User: Which surface of the ArnR1-like winged helix-turn-helix domain-containing protein from Nitrososphaeria does this 86-residue minibinder cover? These are the starting sequences.
Target: MEIYNDILSAIKLELTNGEAKPTRVQSLSNLAYDKLARYLDELESKKMIVQNPLGITEKGHDFLQDYDRIRDFVREMGVKYLDVSGRGEIYER
Starting binder: SSLEEEIRLIRKALRAIREAKAAGKSAREVAEAIYRVYAENGRDIMGEFFYDIVTEASGGDEEKMHKILDEFERYLERRLRELLSQ

Computed backbone of the complex, before any changes:
């Protein structure tokens, strides 16, 4: 979940500068190349991005907004085991 | 993605929570009802994520899960008031 948010945020930022290139997204997300490639395929299969050229769909933008709301909720509760984690991976990169 | 869409989504989620509680549903059933609201409104990935957070954080414990869901209901109520004041 955090990884999805990081990748989508990097794509969004690079699109404001023109074109989002995978090598720039890799640098911003701090991921190994093969791991980024797998995540991009996952995000595309979920209809959150398009590739060649790299872009964000409306569903991808909705995810970014929803992630912010969930982060706000978790922060308000102040409980450590309510970490925003996608299948137990949020604190592991 | 609009203010109106966000208000409608929150109202649907609050209604689902309250109806499931009034029907005596288990905490898992309340969480499932929230998931369905997200899924029916094109937010299935976030609905799935929320469900996983609730189950993981509670360890599947019914009492803890109810507490988390009560906290979420209050959060949604607060967010709704904030949005309606704009």
């Amino acid at each position: 979940m955090e990884i999805y948010n990081d990748i989508l945020s990097a794509i969004k930022l690079e699109l404001t500068n023109g074109e989002a290139k995978p090598t720039r997204v890799q640098s911003l997300s701090n991921l190994a190349y093969d791991k980024l490639a797998r995540y991009l395929d996952e995000l595309e299969s979920k209809k959150m991005i398009v590739q060649n050229p790299l872009g964000i769909t409306e569903k991808g933008h909705d995810f970014l907004q929803d992630y912010d709301r969930i982060r706000d909720f978790v922060r308000e509760m102040g409980v450590k085991y309510l970490d925003v984690s996608g299948r137990g991976e949020i604190y592991e990169r | 993605s609009s203010l109106e869409e966000e208000i409608r989504l929150i109202r649907k989620a609050l209604r689902a929570i309250r109806e499931a509680k009034a029907a005596g549903k288990s905490a898992r059933e309340v969480a499932e009802a929230i998931y369905r609201v997200y899924a029916e409104n094109g937010r299935d990935i976030m609905g799935e994520f929320f469900y996983d957070i609730v189950t993981e954080a509670s360890g599947g414990d019914e009492e803890k899960m109810h507490k988390i869901l009560d906290e979420f209901e209050r959060y949604l109520e607060r967010r709704l008031r904030e949005l309606l004041s704009q």

Advisor: Mostly the target's helical stretch from Glu58 to Tyr81, plus the start of its chain (Met1 to Asn5) and a patch around Lys46 and Met48. The middle is greasy, with Phe63, Ile70, Phe73, Val74 and Met77. Charged residues surround it: Lys59, Asp62, Asp66 and Arg69. The binder meets this surface with helices 1, 3 and 4 and the loop before helix 3. The structures and outcomes discussed here are plausible but unverified, because all of them are computed, not measured.

User: Take the starting design as the parent sequence. What's the predicted binding outcome of Glu6→Asp, Ile68→Tyr and Glu71→Lys together?

Advisor: No meaningful shift is predicted, so the parent sequence stays. On helix 1, Asp6 keeps the salt bridge to the target's Arg69 but loses Glu6's packing there. On helix 4, Ile68 only grazes Phe73 and Met77, while Tyr68 packs on Met77, Val79 and Glu92 and hydrogen-bonds to Glu92. Residue 71, also on helix 4, swaps packing on Phe73 for packing on Met77. Elsewhere, the binder's Arg43 loses its salt bridge with Asp62. Gains and losses may simply cancel.

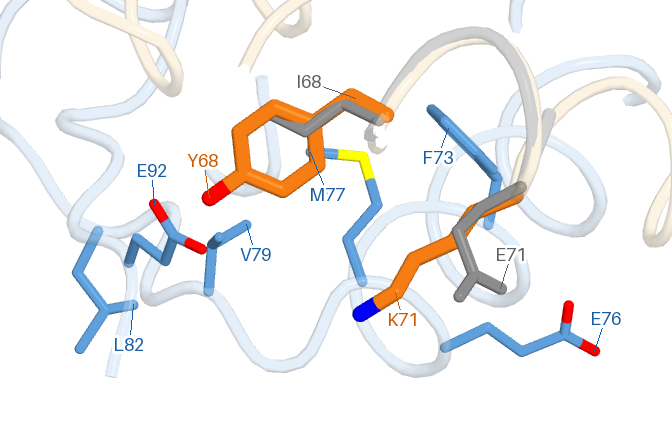
Ile68→Tyr and Glu71→Lys near the target's Phe73, Met77 and Glu92, with old side chains gray, new ones orange and target residues blue. Dashes in these pictures mark polar contacts in a single prediction; the text counts only contacts that most of the models share.

User: Any predicted binding penalty from Phe49→Leu, Phe72→Val and Arg79→Phe?

Advisor: None; a bonus is predicted, and this design becomes the parent sequence. On helix 3, Leu49 keeps Phe49's packing on Met1 and Ile70 and adds Val74. On helix 4, Val72 still packs on Phe73, as Phe72 does. Arg79, also on helix 4, has no steady contact, whereas Phe79 packs on the target's Arg69. The added nonpolar contact probably suits this greasy surface, though the three substitutions aren't separated.

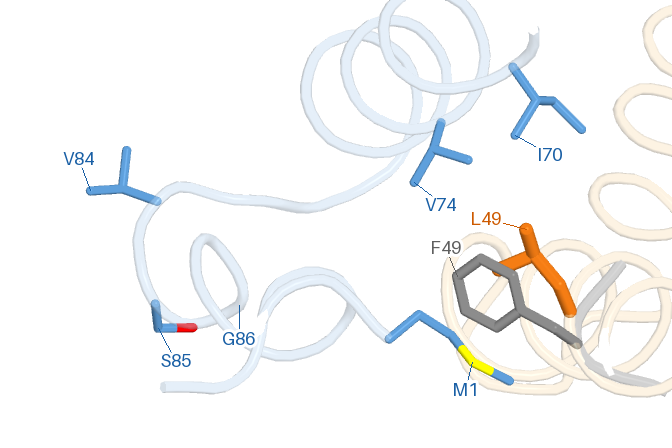
Phe49→Leu beside the target's Met1, Ile70 and Val74.

User: Does the Gly42→Tyr, Arg43→Asp variant still hold onto the target as well as its parent?

Advisor: No, it's predicted to hold on far less well, and the parent sequence stays. Both residues sit in the loop before helix 3. Gly42 merely brushes Lys59, but Arg43 forms a salt bridge with the target's Asp66. With the substitutions, the model can't place the binder reliably, so there are no new contacts to read. Asp43 would likely be repelled by the acidic Asp66; Tyr42's share is unknown.

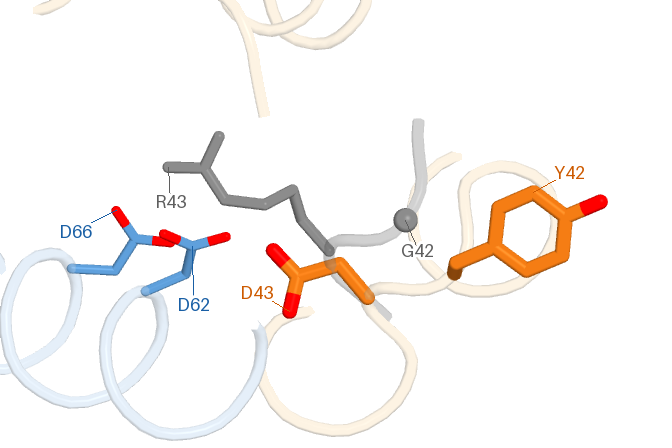
Gly42→Tyr and Arg43→Asp near the target's Asp62 and Asp66.

User: What's the predicted binding outcome of Phe50→Arg with Arg78→Gln?

Advisor: A large reduction, leaving the parent sequence unchanged. Phe50, on helix 3, packs on the target's Ile70; Arg78, on helix 4, only skims Phe73. Again the variant has no trustworthy placement. A charged Arg is probably a poor replacement for an aromatic ring against greasy Ile70, but Gln78 changes at the same time.

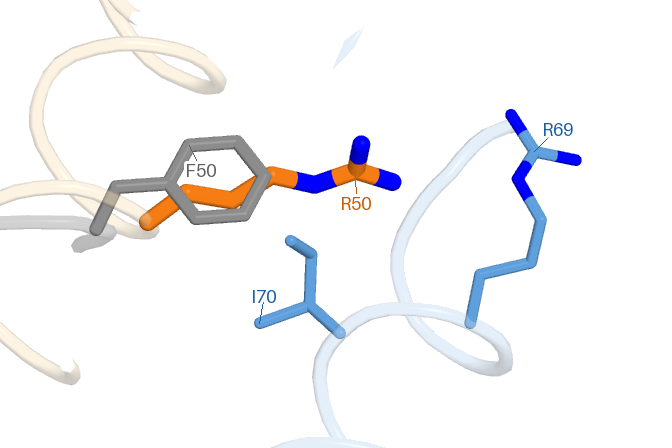
Phe50→Arg near the target's Arg69 and Ile70.

User: Any predicted penalty from Glu56→Trp, Lys64→Asn and Arg78→Asn?

Advisor: Yes, a clear penalty, so the parent sequence stays. On helix 3, Glu56 lightly touches Leu82, Glu89 and Ile90, while Trp56 packs on Ile90. On helix 4, Lys64 and Arg78 make light contacts with Tyr81 and Phe73, and both Asn replacements lose them. The binder's Glu71 also loses a hydrogen bond to Tyr81. The shorter Asn side chains may give up useful reach that Trp56 doesn't repay.

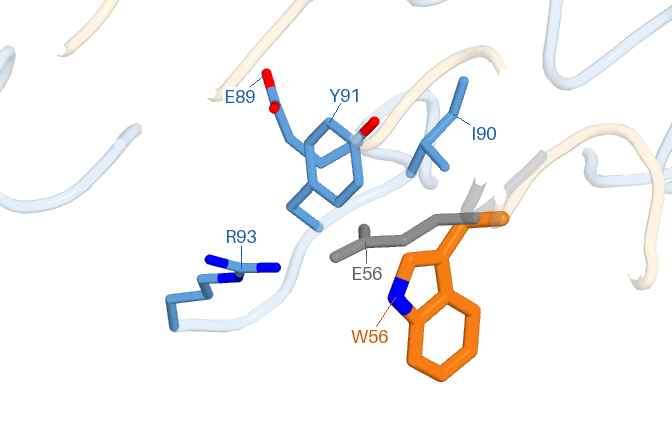
Glu56→Trp near the target's Glu89, Ile90 and Tyr91.

User: Does the Glu56→Lys, Ala57→Leu variant hold onto the target as well as before?

Advisor: Yes, and even better by prediction; it becomes the parent sequence. Both positions are on helix 3. Lys56 makes only a slight contact with Glu89. Ala57 brushes Met77, Tyr81 and Leu82, but Leu57 packs firmly on Met77, Leu82 and Tyr91. The larger nonpolar side chain likely covers more of this greasy edge, although Lys56 arrives with it.

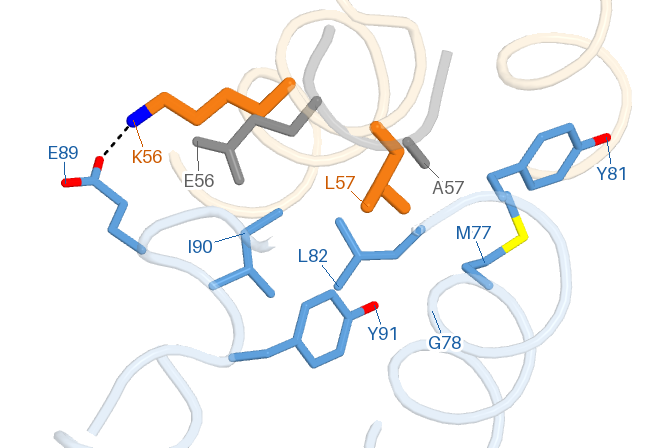
Glu56→Lys and Ala57→Leu among the target's Met77, Tyr81, Leu82 and Tyr91.

User: What's the predicted binding outcome of Met46→Phe and Ile68→Ser?

Advisor: A large reduction; the parent sequence stays. Met46, on helix 3, packs on the target's Asp66 and Ile70, and Ile68, on helix 4, packs on Met77 and Tyr81. The variant yields no dependable placement. Small, polar Ser is unlikely to replace Ile68's nonpolar contact, but how much Phe46 contributes can't be told.

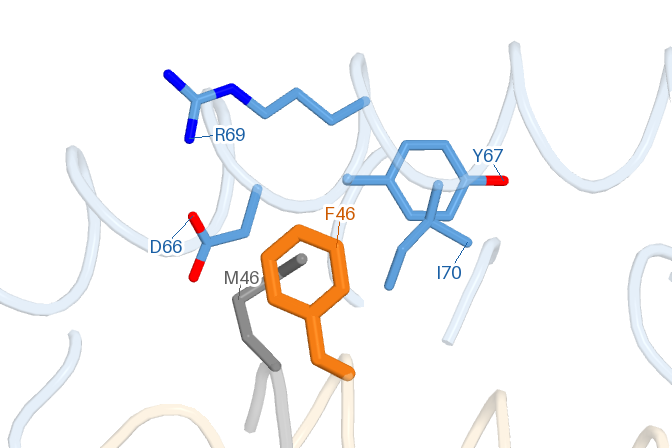
Met46→Phe near the target's Asp66, Tyr67 and Ile70.

User: Any predicted penalty from Glu6→Arg and Ile45→Glu?

Advisor: None; a bonus is predicted, and this design becomes the parent sequence. On helix 1, Glu6 pairs with Arg69 but sits close to like-charged Asp66. Arg6 instead forms salt bridges with Asp62 and Asp66. At the start of helix 3, Ile45 packs on Met1, Lys46, Met48, Lys59 and Phe63. Glu45 packs on Glu2, Tyr4 and Tyr67, and its side chain hydrogen-bonds to the backbone of Ile3, Tyr4 and Asn5. The binder also shifts, and its Glu5 gains a salt bridge with Lys59. Positive Arg6 likely suits the acidic patch better, but the pair isn't separated.

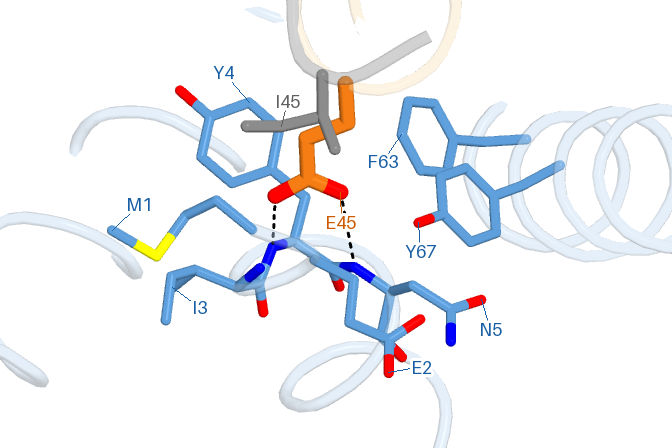
Ile45→Glu near the target's Glu2, Ile3, Tyr4, Asn5 and Tyr67.

User: Does the Glu71→Arg, Val72→Phe, Tyr75→Phe variant still hold on as well?

Advisor: No, far less well by prediction, so the parent sequence stays. All three positions are on helix 4. Glu71 packs on Met77 and forms a salt bridge with the target's Lys80; Arg71 packs on Phe73 and Met77 but brings like charge close to Lys80. Phe72 still packs on Phe73. Phe75 keeps Ile70 and Phe73 and adds packing on Arg69, but loses Tyr75's hydrogen bond to Arg69. Losing these polar links probably hurts, though the blame can't be divided here.

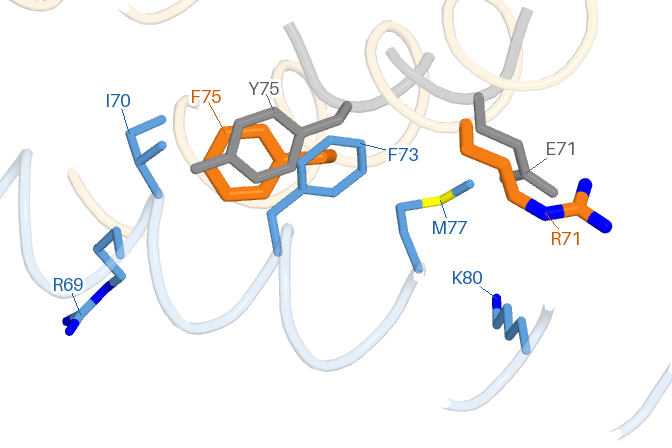
Glu71→Arg and Tyr75→Phe near the target's Arg69, Phe73, Met77 and Lys80.

User: What's the predicted binding outcome of Glu45→His, Glu48→Asp and Arg78→Ile?

Advisor: A large reduction, and the parent sequence stays. On helix 3, His45 packs on Phe63 and hydrogen-bonds to Asp66, giving up all of Glu45's hydrogen bonds to the start of the target chain. Glu48's light touch on Met1 and Arg78's on Arg69 both disappear. The binder shifts, and Glu5 loses its salt bridge with Lys59. Losing that anchor at the chain start is a likely cause, but not an isolated one.

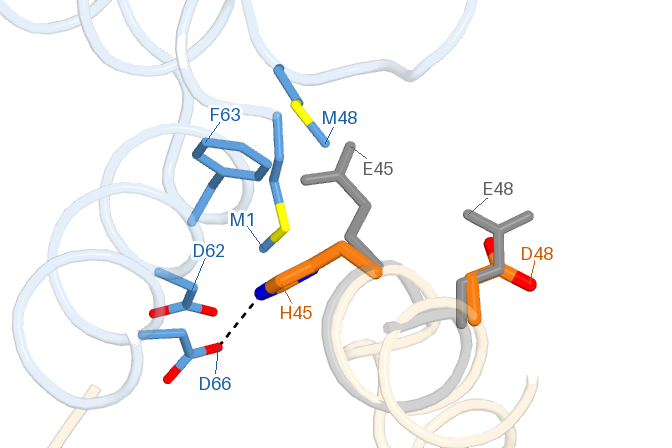
Glu45→His and Glu48→Asp near the target's Met1, Phe63 and Asp66.

User: Any predicted penalty from Met46→Ile and Glu48→Asp?

Advisor: Yes, a clear one; the parent sequence stays. On helix 3, Ile46 keeps Met46's packing on Phe63, Tyr67 and Ile70 but loses Asp66. Asp48 again drops the faint contact with Met1. The binder's Asp44 gains a salt bridge with Lys46, which doesn't make up the difference. Ile is shorter than Met, so it may cover slightly less here.

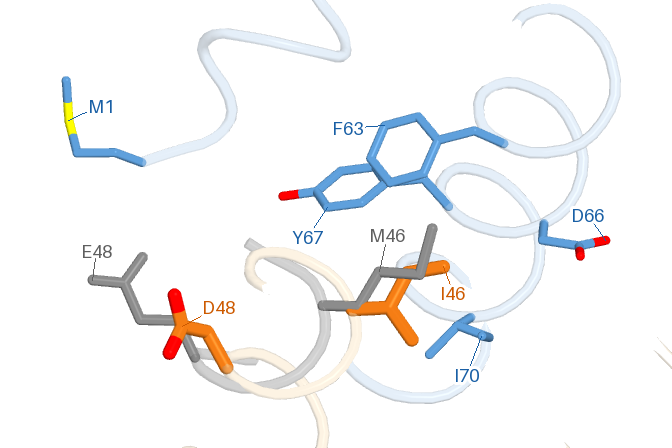
Met46→Ile and Glu48→Asp near the target's Met1, Phe63, Asp66 and Ile70.

User: Does the Met46→Ile, Glu71→Arg, Phe79→Asp variant hold on as well as its parent?

Advisor: No, it's predicted to hold on less well, and the parent sequence stays. This time Ile46 keeps Asp66 but loses Tyr67. On helix 4, Arg71 again trades the salt bridge with Lys80 for like charge nearby. Phe79 packs on Asp66 and Arg69; Asp79 forms a salt bridge with Arg69 but sits near like-charged Asp66. That repulsion may offset the new pairing, though any of the three could matter.

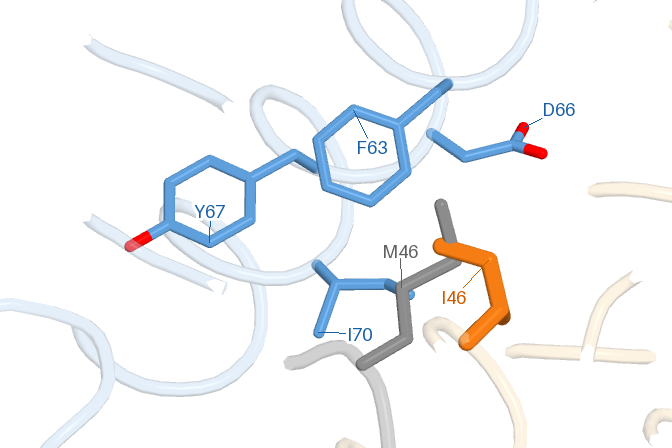
Met46→Ile near the target's Phe63, Asp66, Tyr67 and Ile70.

User: What's the predicted binding outcome of Glu45→Asn and Leu57→Ile?

Advisor: A reduction; the parent sequence stays. Both are on helix 3. Asn45 packs on Met1 and Tyr67 and keeps a hydrogen bond only to Asn5, where Glu45 also reaches Ile3 and Tyr4. Ile57 packs on Tyr81 and Tyr91 but loses Leu57's contacts with Met77 and Gly78. Asn's shorter side chain probably can't span the same hydrogen bonds, but Ile57 may contribute too.

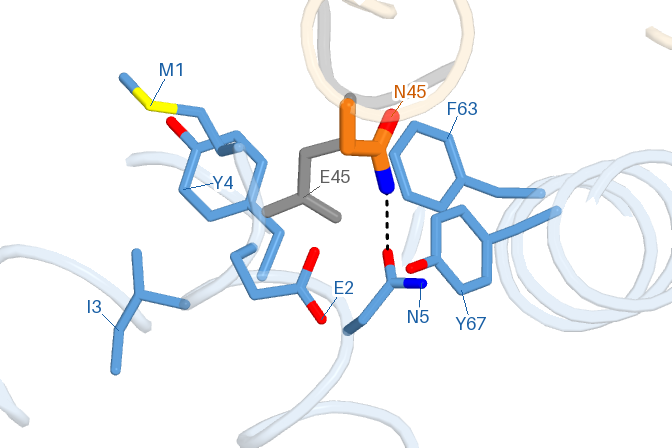
Glu45→Asn near the target's Ile3, Tyr4, Asn5 and Tyr67.

User: Any predicted penalty from Val72→Phe and Tyr75→Phe, without a change at residue 71?

Advisor: Yes, a large one, and the parent sequence stays. On helix 4, Phe72 packs on Phe73 just as Val72 does. Phe75 packs on Arg69, Ile70 and Phe73 but can't make Tyr75's hydrogen bond to Arg69. So this pair is enough for a large predicted drop even with Glu71 intact. The missing hydroxyl is a plausible reason, though Phe72 isn't cleared.

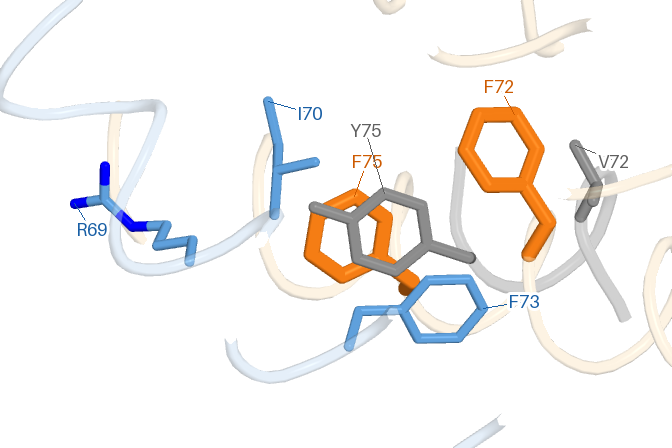
Val72→Phe and Tyr75→Phe near the target's Arg69, Ile70 and Phe73.

User: Does the Glu5→Arg, Ala13→Leu variant still hold on as well?

Advisor: No, far less well by prediction; the parent sequence stays. Both are on helix 1. Glu5 forms a salt bridge with Lys59, whereas Arg5 pairs with Glu58 and Asp62. Residue 13 has no steady target contact either way. Arg6 loses its own salt bridge with Asp62, perhaps because Arg5 competes for it. The contacts don't fully explain so large a drop.

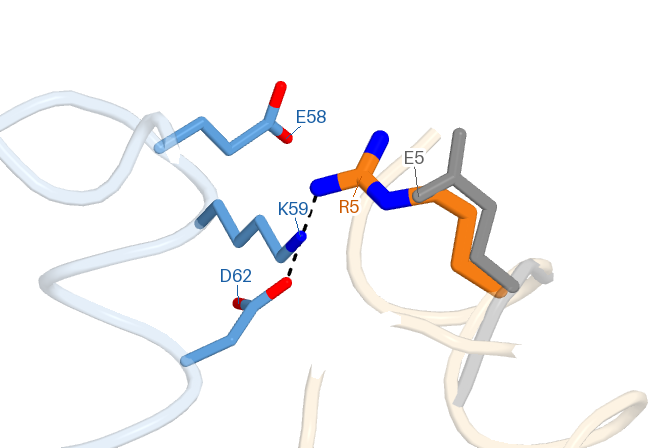
Glu5→Arg near the target's Glu58, Lys59 and Asp62.

User: What's the predicted binding outcome of Arg6→Val, Ile68→Val and Phe79→Trp?

Advisor: A large reduction, so the parent sequence stays. On helix 1, Val6 loses both salt bridges and just grazes Asp66. On helix 4, Val68 keeps Ile68's packing on Met77 and Tyr81, and Trp79 keeps Asp66 and Arg69 while adding Ile70. The clearest direct loss is at residue 6, where uncharged Val can't pair with the acidic residues, but the trio isn't separated.

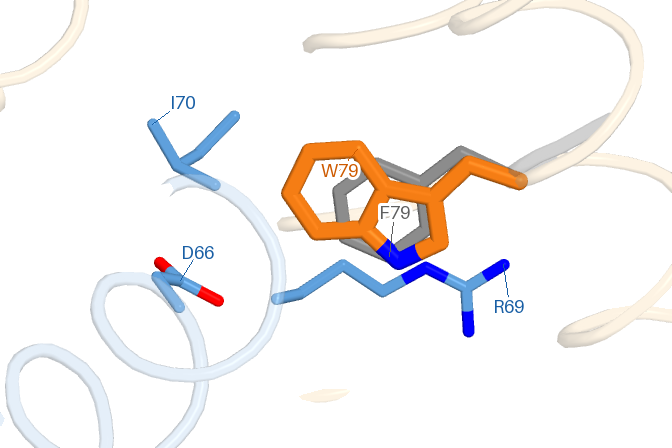
Phe79→Trp near the target's Asp66, Arg69 and Ile70.

User: Any predicted penalty from Glu5→Arg, Lys12→Ala and Tyr75→Phe?

Advisor: Yes, a large one; the parent sequence stays. Arg5 again swaps Lys59 for Glu58 and Asp62, and Arg6 again loses its salt bridge with Asp62. Residue 12, on helix 1, has no steady target contact before or after. Phe75 once more loses the hydrogen bond to Arg69. Disrupted polar pairing is the likely theme, with the shares of residues 5 and 75 unresolved.

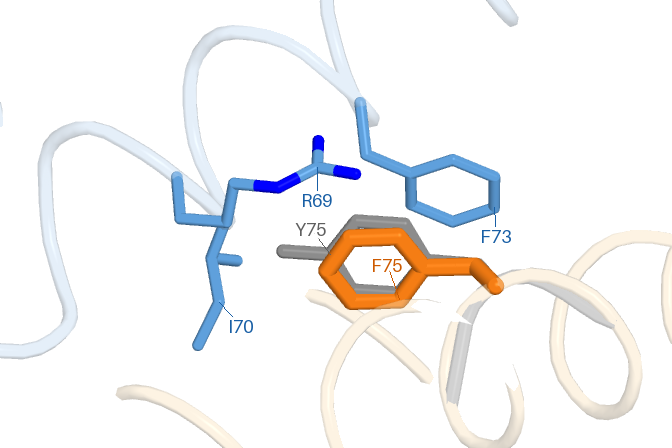
Tyr75→Phe near the target's Arg69, Ile70 and Phe73.

User: Which design comes out best overall?

Advisor: The one that introduces Arg6 and Glu45. It also carries Leu49, Lys56, Leu57, Val72 and Phe79, and it's predicted to bind far better than the starting design.
Best design: SSLEERIRLIRKALRAIREAKAAGKSAREVAEAIYRVYAENGRDEMGELFYDIVTKLSGGDEEKMHKILDEVERYLERFLRELLSQ

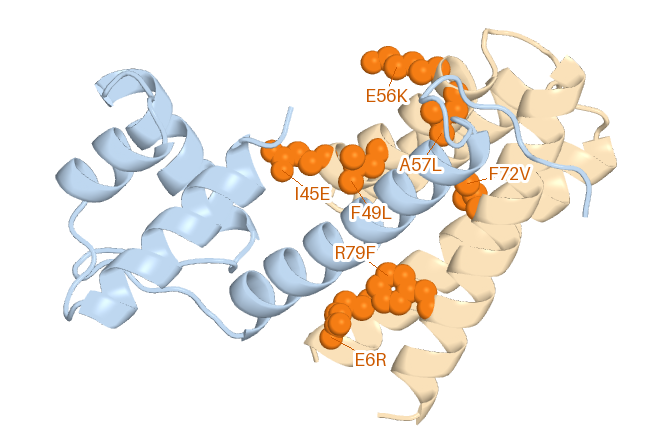
The whole complex, with the target pale blue, the binder pale orange and the side chains that differ from the start as orange spheres.

User: So what does this target want from a binder?

Advisor: The predictions favor a greasy core with well-matched charges around it. On helix 3, Met46, Leu49, Phe50, Ile53 and Leu57 cover the stretch from Phe63 to Tyr81, joined by Ile68 and Val72 on helix 4. Nonpolar side chains suit these positions, but shape may matter: Ile46 appears only in weaker designs, as does Ile57. Polar or charged replacements, such as Ser68 and Arg50, appear in designs that fall far.

Around that core, residue 6 is best positive, facing Asp62 and Asp66, while residue 5 is best negative, facing Lys59. Arg43 also looks worth keeping over Asp. Residue 45 favors Glu, long enough to hydrogen-bond along the start of the target chain; His and Asn both accompany losses. Residue 75 favors Tyr, which combines ring packing with a hydrogen bond to Arg69, and every design with Phe75 drops sharply. Glu71 suits Lys80 better than Arg does, and an aromatic residue at 79 can pack on Arg69.

What to avoid, then, is like charge facing like, polar groups against the greasy core, and trading a hydrogen bond for packing alone. Most of these substitutions were combined with others, so the lessons for single positions remain tentative.